# An antibody against SaoT, edit by edit

The target is SaoT, a thioredoxin-like (seleno)protein from *Mobilibacterium timonense*.

Target sequence: MKHPSIEFITACACCVTYAEMVKEMAGDFPEVETRVYVAGEDMDYIPKYGAVTESTMIINESEVVKEFSKSGIREAFRHAIETA

Starting antibody, heavy and light variable domains, each numbered sequentially from its first residue: VH: EVQLVESGGGLVRPGRSLRLSCTVSGFSLRFTGMSWVRQAPGKGLEWISFIATKSNGETKEYAASVKGRFTISRDDSKNIAYLQMNSLKTEDTAVYYCTRTRQRISGINRTYLMDVWGQGTTVTVSS VL: DIQMTQSPSSLSASVGDRVTITCRTSQDISKYLAWYQQKPGKAPKLLIFDASTLHTGVPSRFSGSGSGTVFTLTISSLQPEDFAAYYCQQYNSFPWTFGQGTRLEIK

Computed backbone of the complex, before any changes:
Amino acid sequence: MKHPSIEFITACACCVTYAEMVKEMAGDFPEVETRVYVAGEDMDYIPKYGAVTESTMIINESEVVKEFSKSGIREAFRHAIETA
Amino acid sequence: EVQLVESGGGLVRPGRSLRLSCTVSGFSLRFTGMSWVRQAPGKGLEWISFIATKSNGETKEYAASVKGRFTISRDDSKNIAYLQMNSLKTEDTAVYYCTRTRQRISGINRTYLMDVWGQGTTVTVSS
Amino acid sequence: DIQMTQSPSSLSASVGDRVTITCRTSQDISKYLAWYQQKPGKAPKLLIFDASTLHTGVPSRFSGSGSGTVFTLTISSLQPEDFAAYYCQQYNSFPWTFGQGTRLEIK
């Protein structure tokens, strides 16, 4: 079984709240490896995913999500576990 | 448990229309693409349509055999994907499967994988 | 469109046999090839993707190899439950296409 993961790339100040929700949600799902990047500061995601122009959440290094809500983020963590 | 259940198949006359539904459970449709694949009696598999997620622009693709007649769509809030089939022909007679079509990313490359399939619904187009 | 040709179209084999099915493509598809199993009256199941990666839950007796234009699916020790049709499928470019299928019968 692959280790489930959530990566969130913050591309604008307006999405800082969603990045914080992802960090908080990681506590509820400790089996999910979680990382938050800030575009323009953390460049480590570029070899994996390319440059981004908007805030982007990536589930299990595969699915991409660009619409955010607290409930949607929780669903993403559940999806990561299901599809790892 | 991940499940996809197709519905809406039946017997119709040529020239008529039919809408298929694919209801998913055990996962949220909003995170994945979806495809339709059909199989005529005694024949092999034929991919016919794909729809991407809203996050990926909800782009749609069709096989030449159905382009202009079939329309794929999705309602993520209901966890249902649809295939609207217009101007049906006898050669459209087949079992129609919906499939979960997950995006895979490797650098700038994007591919898709049909990893879970429904049980199929039968469409028969006959005079 | 990328044409996919499987060989053989059908074969019979005994339990315990090693079976190989070949898929040839009309164009280079890199590694973007999947194998599916379909039992009579059932939906297809994904076995292998990216030419050689086993899908979750698939028995290790299944293996895949190849890249470019020639790919193989191998069952190392045939079991009674492996009676099915097998299809290769490319996902390098739209339209996605399947091979015509290989029917495997158990003697």

The structures and the effects on binding described here were all computed, by a model that predicts a complex and judges its interface; none was measured in a laboratory.

## Heavy Thr32→Ser

The first variant carried one edit in CDR-H1 of the heavy chain, Thr32→Ser, and it was predicted to diminish binding. The parent sequence therefore stayed as it was.

In the parent sequence, heavy Thr32 made only light contact with the target's Glu63 and His79. With serine there, the model could not place the interface with confidence, so no new contacts can be read. Serine keeps the hydroxyl but lacks threonine's methyl group, and losing that small nonpolar surface may have contributed, though contacts this light do not fully explain the result.

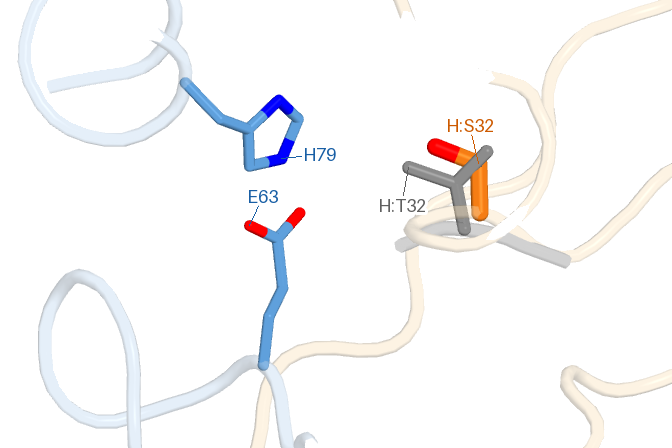
Close-up of heavy Thr32→Ser with the target's Glu63 and His79; the old side chain is gray, the new one orange and the target's residues blue. Here and below, any dashes link polar atoms that lie close in one sampled model; the discussion ignores those that don't recur across predictions.

## Heavy Phe27→Tyr, Thr32→Val and Ile108→Leu

This variant combined two CDR-H1 edits, Phe27→Tyr and Thr32→Val, with one in CDR-H3, Ile108→Leu. Together they were predicted to boost binding, and the variant became the new parent sequence.

Heavy Phe27 had lightly touched the target's His79 and Glu82; Tyr27 packed more firmly against His79. Heavy Val32 kept the same light contacts with Glu63 and His79 that threonine had made. Heavy Ile108 had no steady partner, whereas Leu108 lightly touched the target's Gly50. Elsewhere, the backbone of heavy Gln103 gained a hydrogen bond to Glu63, while heavy Arg102 lost its salt bridge with that same residue. A little more nonpolar and aromatic contact may account for the gain, but the three edits came together and none can be credited alone.

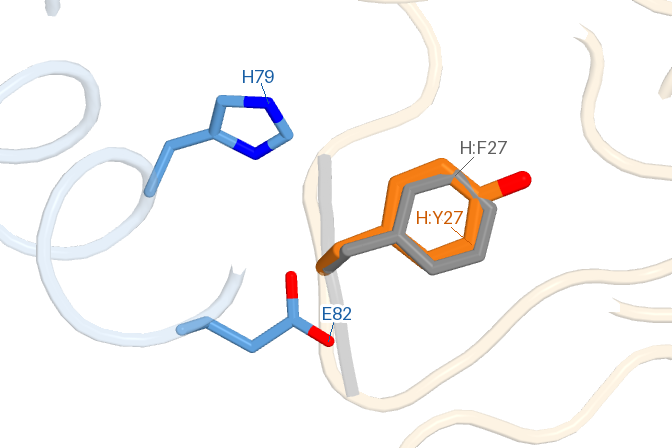
Close-up of heavy Phe27→Tyr with the target's His79 and Glu82.

## Heavy Ser28→Tyr

A single CDR-H1 edit, Ser28→Tyr, came next. It was predicted to boost binding and was carried forward into the parent sequence.

Heavy Ser28 had only lightly touched the target's Glu75. Tyr28 packed against Glu75 and also formed a hydrogen bond to Arg78. A backbone-to-backbone hydrogen bond between heavy Gly107 and the target's Lys48 disappeared, evidently at a tolerable cost. The likely reason for the gain is size combined with polarity: tyrosine's ring covers more surface than serine can, and its hydroxyl suits a charged stretch of helix.

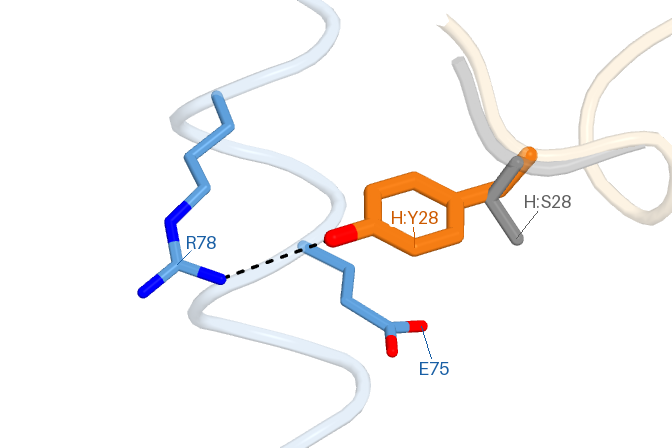
Close-up of heavy Ser28→Tyr with the target's Glu75 and Arg78.

## Heavy Phe31→Trp

This variant exchanged one aromatic residue of CDR-H1 for a larger one, Phe31→Trp. It was predicted to diminish binding severely, and the parent sequence was kept.

Heavy Phe31 was packed among the target's Ile59, Val65, Glu75, Ala76 and His79, a largely nonpolar patch with charged and polar residues at its margin. With tryptophan, the model no longer settled on a confident interface. Since aromatic character was preserved, the extra bulk is the probable problem: the space that held phenylalanine may not admit a larger double ring.

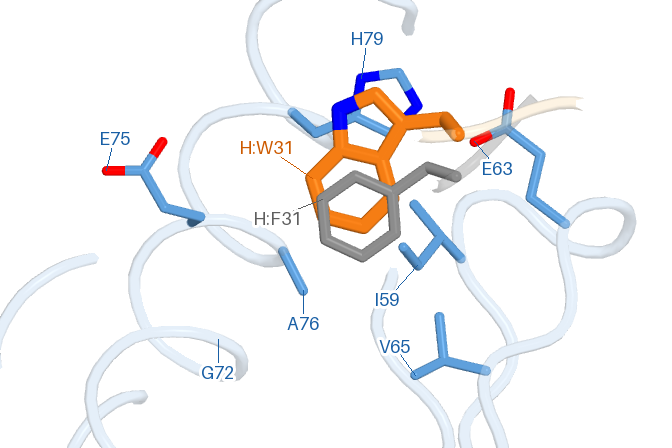
Close-up of heavy Phe31→Trp with the target's Ile59, Glu63, Val65, Gly72, Glu75, Ala76 and His79.

## Heavy Tyr27→Asp, Thr53→Pro and Ile105→Val

Three edits in three loops were made here: Tyr27→Asp in CDR-H1, Thr53→Pro in CDR-H2 and Ile105→Val in CDR-H3. Binding was predicted to fall drastically, so none was retained.

In the parent sequence, heavy Tyr27 lightly touched the target's His79 and Glu82, heavy Thr53 brushed Val64, and heavy Ile105 packed on Tyr49 and Ser62. No dependable interface was modelled for the variant. Aspartate would bring a negative charge close to Glu82, and valine offers less nonpolar surface than isoleucine; either could have hurt, as could the rigid proline. The combination does not reveal which mattered.

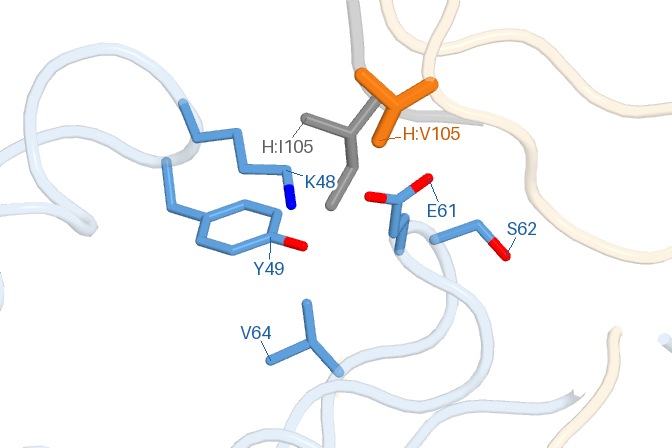
Close-up of heavy Ile105→Val with the target's Lys48, Tyr49, Glu61, Ser62 and Val64.

## Heavy Arg102→Val

One CDR-H3 edit, Arg102→Val, was predicted to diminish binding by a wide margin. The parent sequence remained unchanged.

The side chain of heavy Arg102 had been hydrogen bonded to the backbone of the target's Thr83, in a neighborhood that also includes Glu63. The model gave no trustworthy placement for Val102. Valine is uncharged and cannot form a side-chain hydrogen bond, so the loss of arginine's polar, positively charged group is the likeliest explanation.

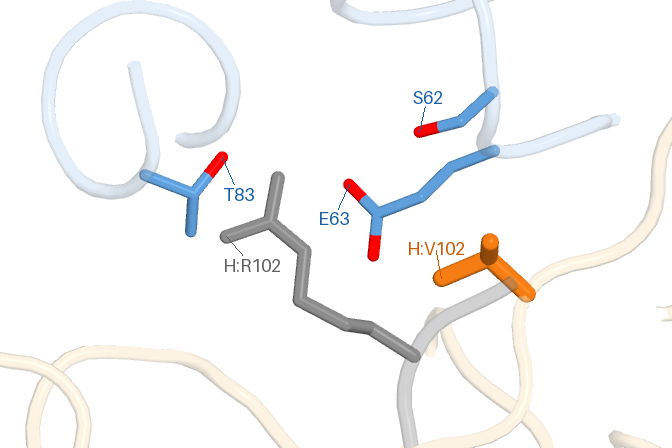
Close-up of heavy Arg102→Val with the target's Ser62, Glu63 and Thr83.

## Heavy Gly26→Lys, Gln103→His and Gly107→Met

This variant joined Gly26→Lys in CDR-H1 to Gln103→His and Gly107→Met in CDR-H3. The set was predicted to weaken binding greatly and was not adopted.

Heavy Lys26 touched the target's Glu82 as lightly as glycine had. Heavy Gln103 had used its side chain to hydrogen bond to the backbone of Ser62 and its own backbone to reach Glu63; His103 kept only a backbone hydrogen bond, now to Ser62. Heavy Met107 packed on Gly50 and had a backbone-to-backbone hydrogen bond with Lys48, where Gly107 had only grazed Pro47 and Lys48. Other contacts appeared too, including a salt bridge between heavy Arg102 and Glu63. With so many contacts gained, the list does not explain the large predicted loss, and the three edits cannot be separated.

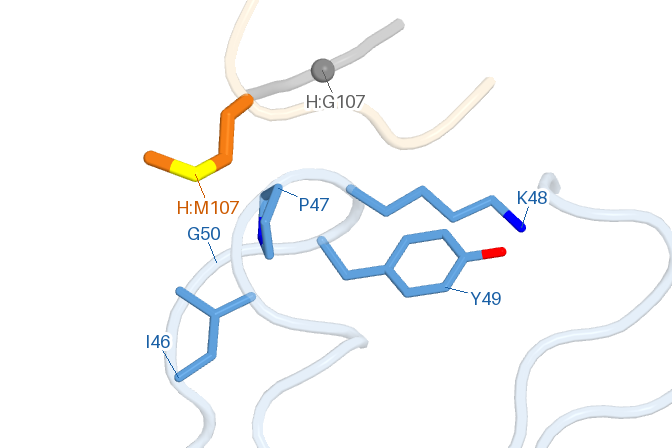
Close-up of heavy Gly107→Met with the target's Ile46, Pro47, Lys48, Tyr49 and Gly50.

## Heavy Arg104→Tyr

The single edit Arg104→Tyr, in CDR-H3, was predicted to diminish binding, and the parent sequence stood.

Heavy Arg104 had lightly touched the target's Ser62, and Tyr104 packed on it more closely. The surroundings shifted as well. Heavy Arg102 regained a salt bridge with Glu63, and heavy Ser55 and Ile105 gained hydrogen bonds to the target. Against that, heavy Tyr28 lost its hydrogen bond to Arg78, and heavy Gln103 lost those to Ser62 and Glu63. These gains and losses do not clearly account for the outcome; better local packing was simply not enough.

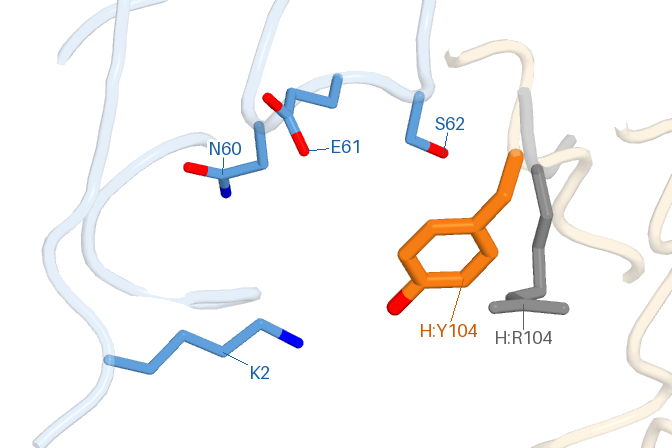
Close-up of heavy Arg104→Tyr with the target's Lys2, Asn60, Glu61 and Ser62.

## Heavy Ile105→Phe

At the neighboring CDR-H3 position, Ile105→Phe was tried alone. It was predicted to boost binding, and Phe105 joined the parent sequence.

Heavy Ile105 had packed on the target's Tyr49 and Ser62. Phe105 kept both and added Ile58, Glu61 and Val64, while heavy Leu108 now packed on Tyr49. The hydrogen bond from heavy Tyr28 to Arg78 was lost. The broad, nonpolar ring of phenylalanine probably suits this surface, where Tyr49, Ile58 and Val64 offer nonpolar or aromatic partners.

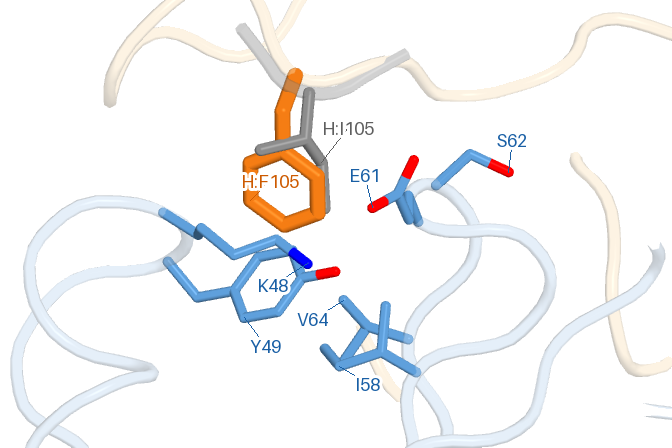
Close-up of heavy Ile105→Phe with the target's Lys48, Tyr49, Ile58, Glu61, Ser62 and Val64.

## Heavy Tyr28→Ser, Met34→Ile and Arg102→Gln

Two CDR-H1 edits, Tyr28→Ser and Met34→Ile, were paired with Arg102→Gln in CDR-H3. A large drop in binding was predicted, and the parent sequence was left alone.

Heavy Ser28 replaced tyrosine's packing on the target's Glu75 with a hydrogen bond to it. Residue 34 had no steady target contact before or after. Heavy Gln102 hydrogen bonded to Ser62 and Glu63, where Arg102 had lightly touched those two and Thr83, but the backbone hydrogen bond from heavy Gln103 to Glu63 vanished. Lost aromatic surface at 28 and lost positive charge at 102 are both plausible causes, and the variant cannot divide the blame.

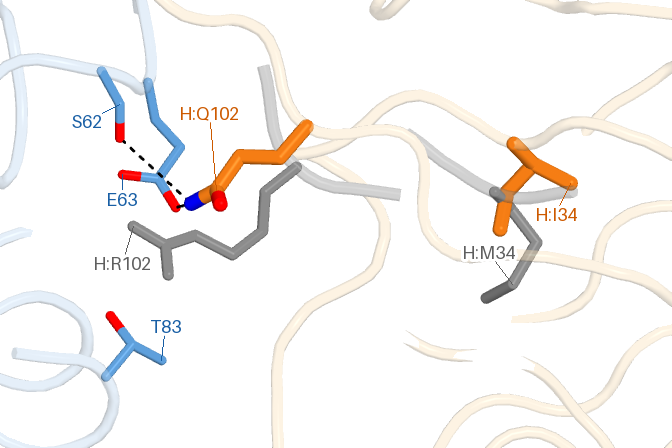
Close-up of heavy Arg102→Gln and Met34→Ile with the target's Ser62, Glu63 and Thr83.

## Heavy Tyr28→Glu, Phe31→Met and Arg100→Tyr

This variant changed Tyr28→Glu and Phe31→Met in CDR-H1 and Arg100→Tyr in CDR-H3. It was predicted to diminish binding sharply, and nothing was carried forward.

Heavy Tyr28 had packed on the target's Glu75, Phe31 had filled its patch between Ile59 and His79, and Arg100 had formed a salt bridge with Glu82. None of the replacements was positioned reliably. Charge offers a reasonable inference: Glu28 would sit near the like-charged Glu75, and Tyr100 cannot form arginine's salt bridge. Losing the ring at 31 may matter equally.

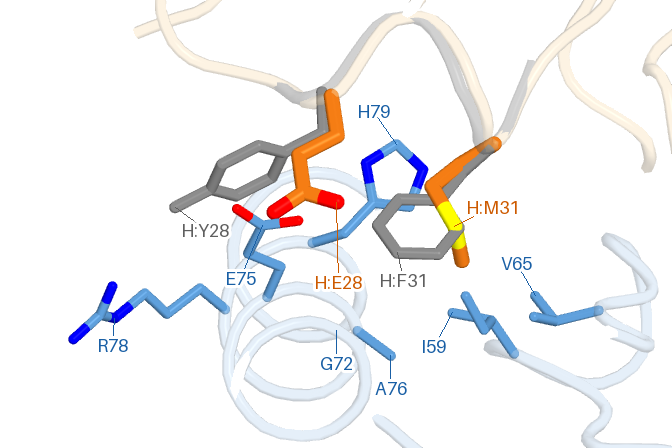
Heavy Phe31→Met and Tyr28→Glu, laid onto the earlier design's pose, with the target's Ile59, Val65, Gly72, Glu75, Ala76, Arg78 and His79.

## Heavy Arg30→Leu

Arg30→Leu, a lone CDR-H1 edit, was predicted to diminish binding. The parent sequence was retained.

The side chain of heavy Arg30 had hydrogen bonded to the backbone of the target's Glu67. Leu30 made no such bond and only skimmed Glu75. Leucine has neither charge nor hydrogen-bonding groups in its side chain, which probably makes it a poor match for this acidic edge.

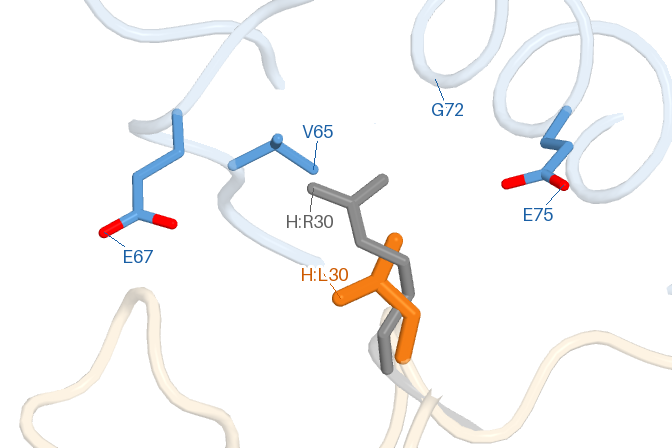
Close-up of heavy Arg30→Leu with the target's Val65, Glu67, Gly72 and Glu75.

## Heavy Phe31→Leu

Here Phe31→Leu was tested by itself in CDR-H1. Binding was predicted to suffer badly, and Phe31 stayed in the parent sequence.

Phenylalanine's contacts with the target's Ile59, Val65, Glu75, Ala76 and His79 had no reliable counterpart in the variant's model. Leucine is also nonpolar, so greasiness alone seems insufficient; the flat aromatic ring, or the surface it covers, appears to be needed.

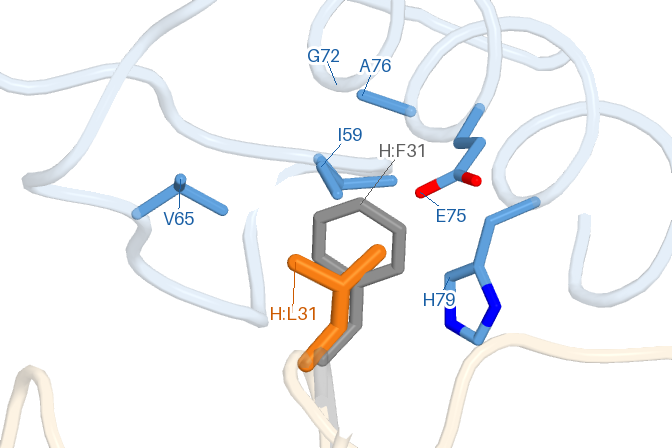
Heavy Phe31→Leu, laid onto the earlier design's pose, with the target's Ile59, Val65, Gly72, Glu75, Ala76 and His79.

## Heavy Arg30→Ile, Phe31→Ile and Arg104→Lys

Arg30→Ile and Phe31→Ile in CDR-H1 were combined with Arg104→Lys in CDR-H3. The variant was predicted to bind far less well, leaving the parent sequence in place.

It put at risk heavy Arg30's hydrogen bond to the backbone of the target's Glu67, Phe31's packing, and Arg104's light touch on Ser62; no confident arrangement replaced them. Isoleucine supplies neither arginine's charge nor phenylalanine's ring, a likely double loss. The part played by Lys104 remains unknown.

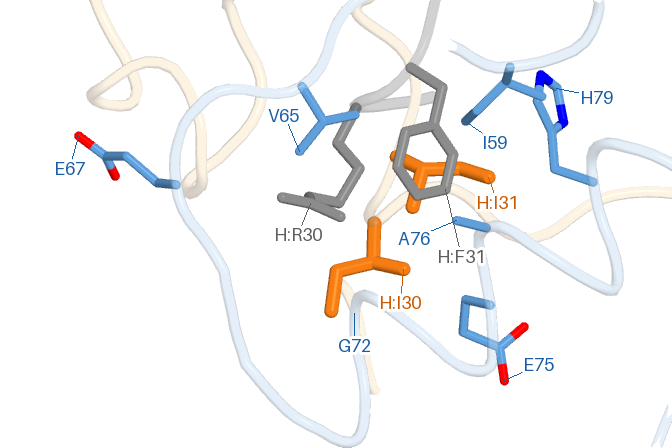
Close-up of heavy Phe31→Ile and Arg30→Ile with the target's Ile59, Val65, Glu67, Gly72, Glu75, Ala76 and His79.

## Heavy Tyr27→Phe

The edit Tyr27→Phe restored the starting residue at this CDR-H1 position. It was predicted to leave binding essentially unchanged, and the parent sequence kept Tyr27.

Heavy Tyr27 had packed on the target's His79, while Phe27 only grazed Glu82. Heavy Tyr28 gained packing on Arg78 and heavy Arg102 a salt bridge with Glu63, but heavy Gln103 lost its backbone hydrogen bond to Glu63. The two residues differ only by a hydroxyl, which seems dispensable here.

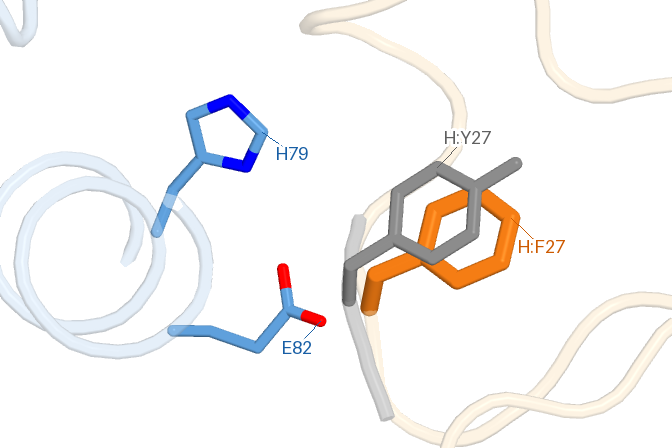
Close-up of heavy Tyr27→Phe with the target's His79 and Glu82.

## The resulting sequence

The best design was the last parent sequence, carrying heavy Phe27→Tyr, Ser28→Tyr, Thr32→Val, Ile105→Phe and Ile108→Leu. It was predicted to bind far better than the starting antibody.

Final antibody, heavy and light variable domains: VH: EVQLVESGGGLVRPGRSLRLSCTVSGYYLRFVGMSWVRQAPGKGLEWISFIATKSNGETKEYAASVKGRFTISRDDSKNIAYLQMNSLKTEDTAVYYCTRTRQRFSGLNRTYLMDVWGQGTTVTVSS VL: DIQMTQSPSSLSASVGDRVTITCRTSQDISKYLAWYQQKPGKAPKLLIFDASTLHTGVPSRFSGSGSGTVFTLTISSLQPEDFAAYYCQQYNSFPWTFGQGTRLEIK

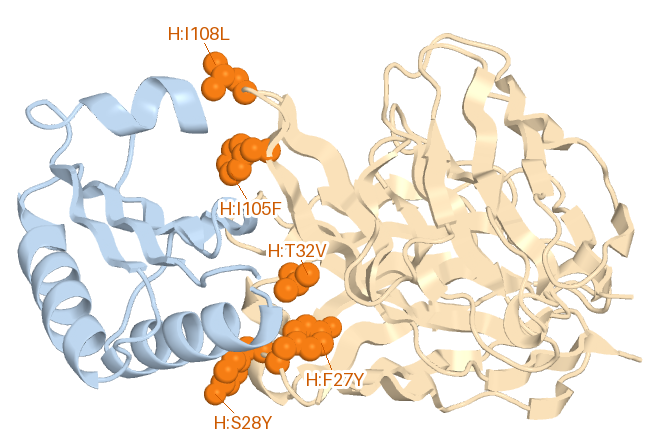
The whole final complex, with the target pale blue, the binder pale orange and the side chains that differ from the start shown as orange spheres.

## What this target wants from a binder

The predictions favored a heavy chain that combines aromatic packing with positive charge. Phe31 was the clearest requirement: it sat among the target's Ile59, Val65, Ala76 and His79, and tryptophan and leucine each failed there alone, so both a larger ring and a branched aliphatic chain are best avoided. Position 105 favored a broad nonpolar side chain, with phenylalanine predicted better than isoleucine against Tyr49, Ile58 and Val64. Position 28 favored tyrosine over serine beside Glu75; glutamate looked unpromising, but was tried only in company.

The target's acidic residues favored arginine nearby. Arg30 and Arg102 were each predicted to matter when replaced singly by a nonpolar residue, and Arg104 was preferred to tyrosine, for reasons the contacts left unclear. Arg100 paired with Glu82, although its replacement was never isolated. Position 27 accepted tyrosine or phenylalanine equally.

Other lessons are weaker. Val32 and Leu108 arrived in a favorable group, so their separate worth is unknown, and the edits at 26, 53, 103 and 107 were tested only in unfavorable ones. Finally, extra contacts did not guarantee a better prediction, so a new contact is best weighed against what the rest of the interface gives up.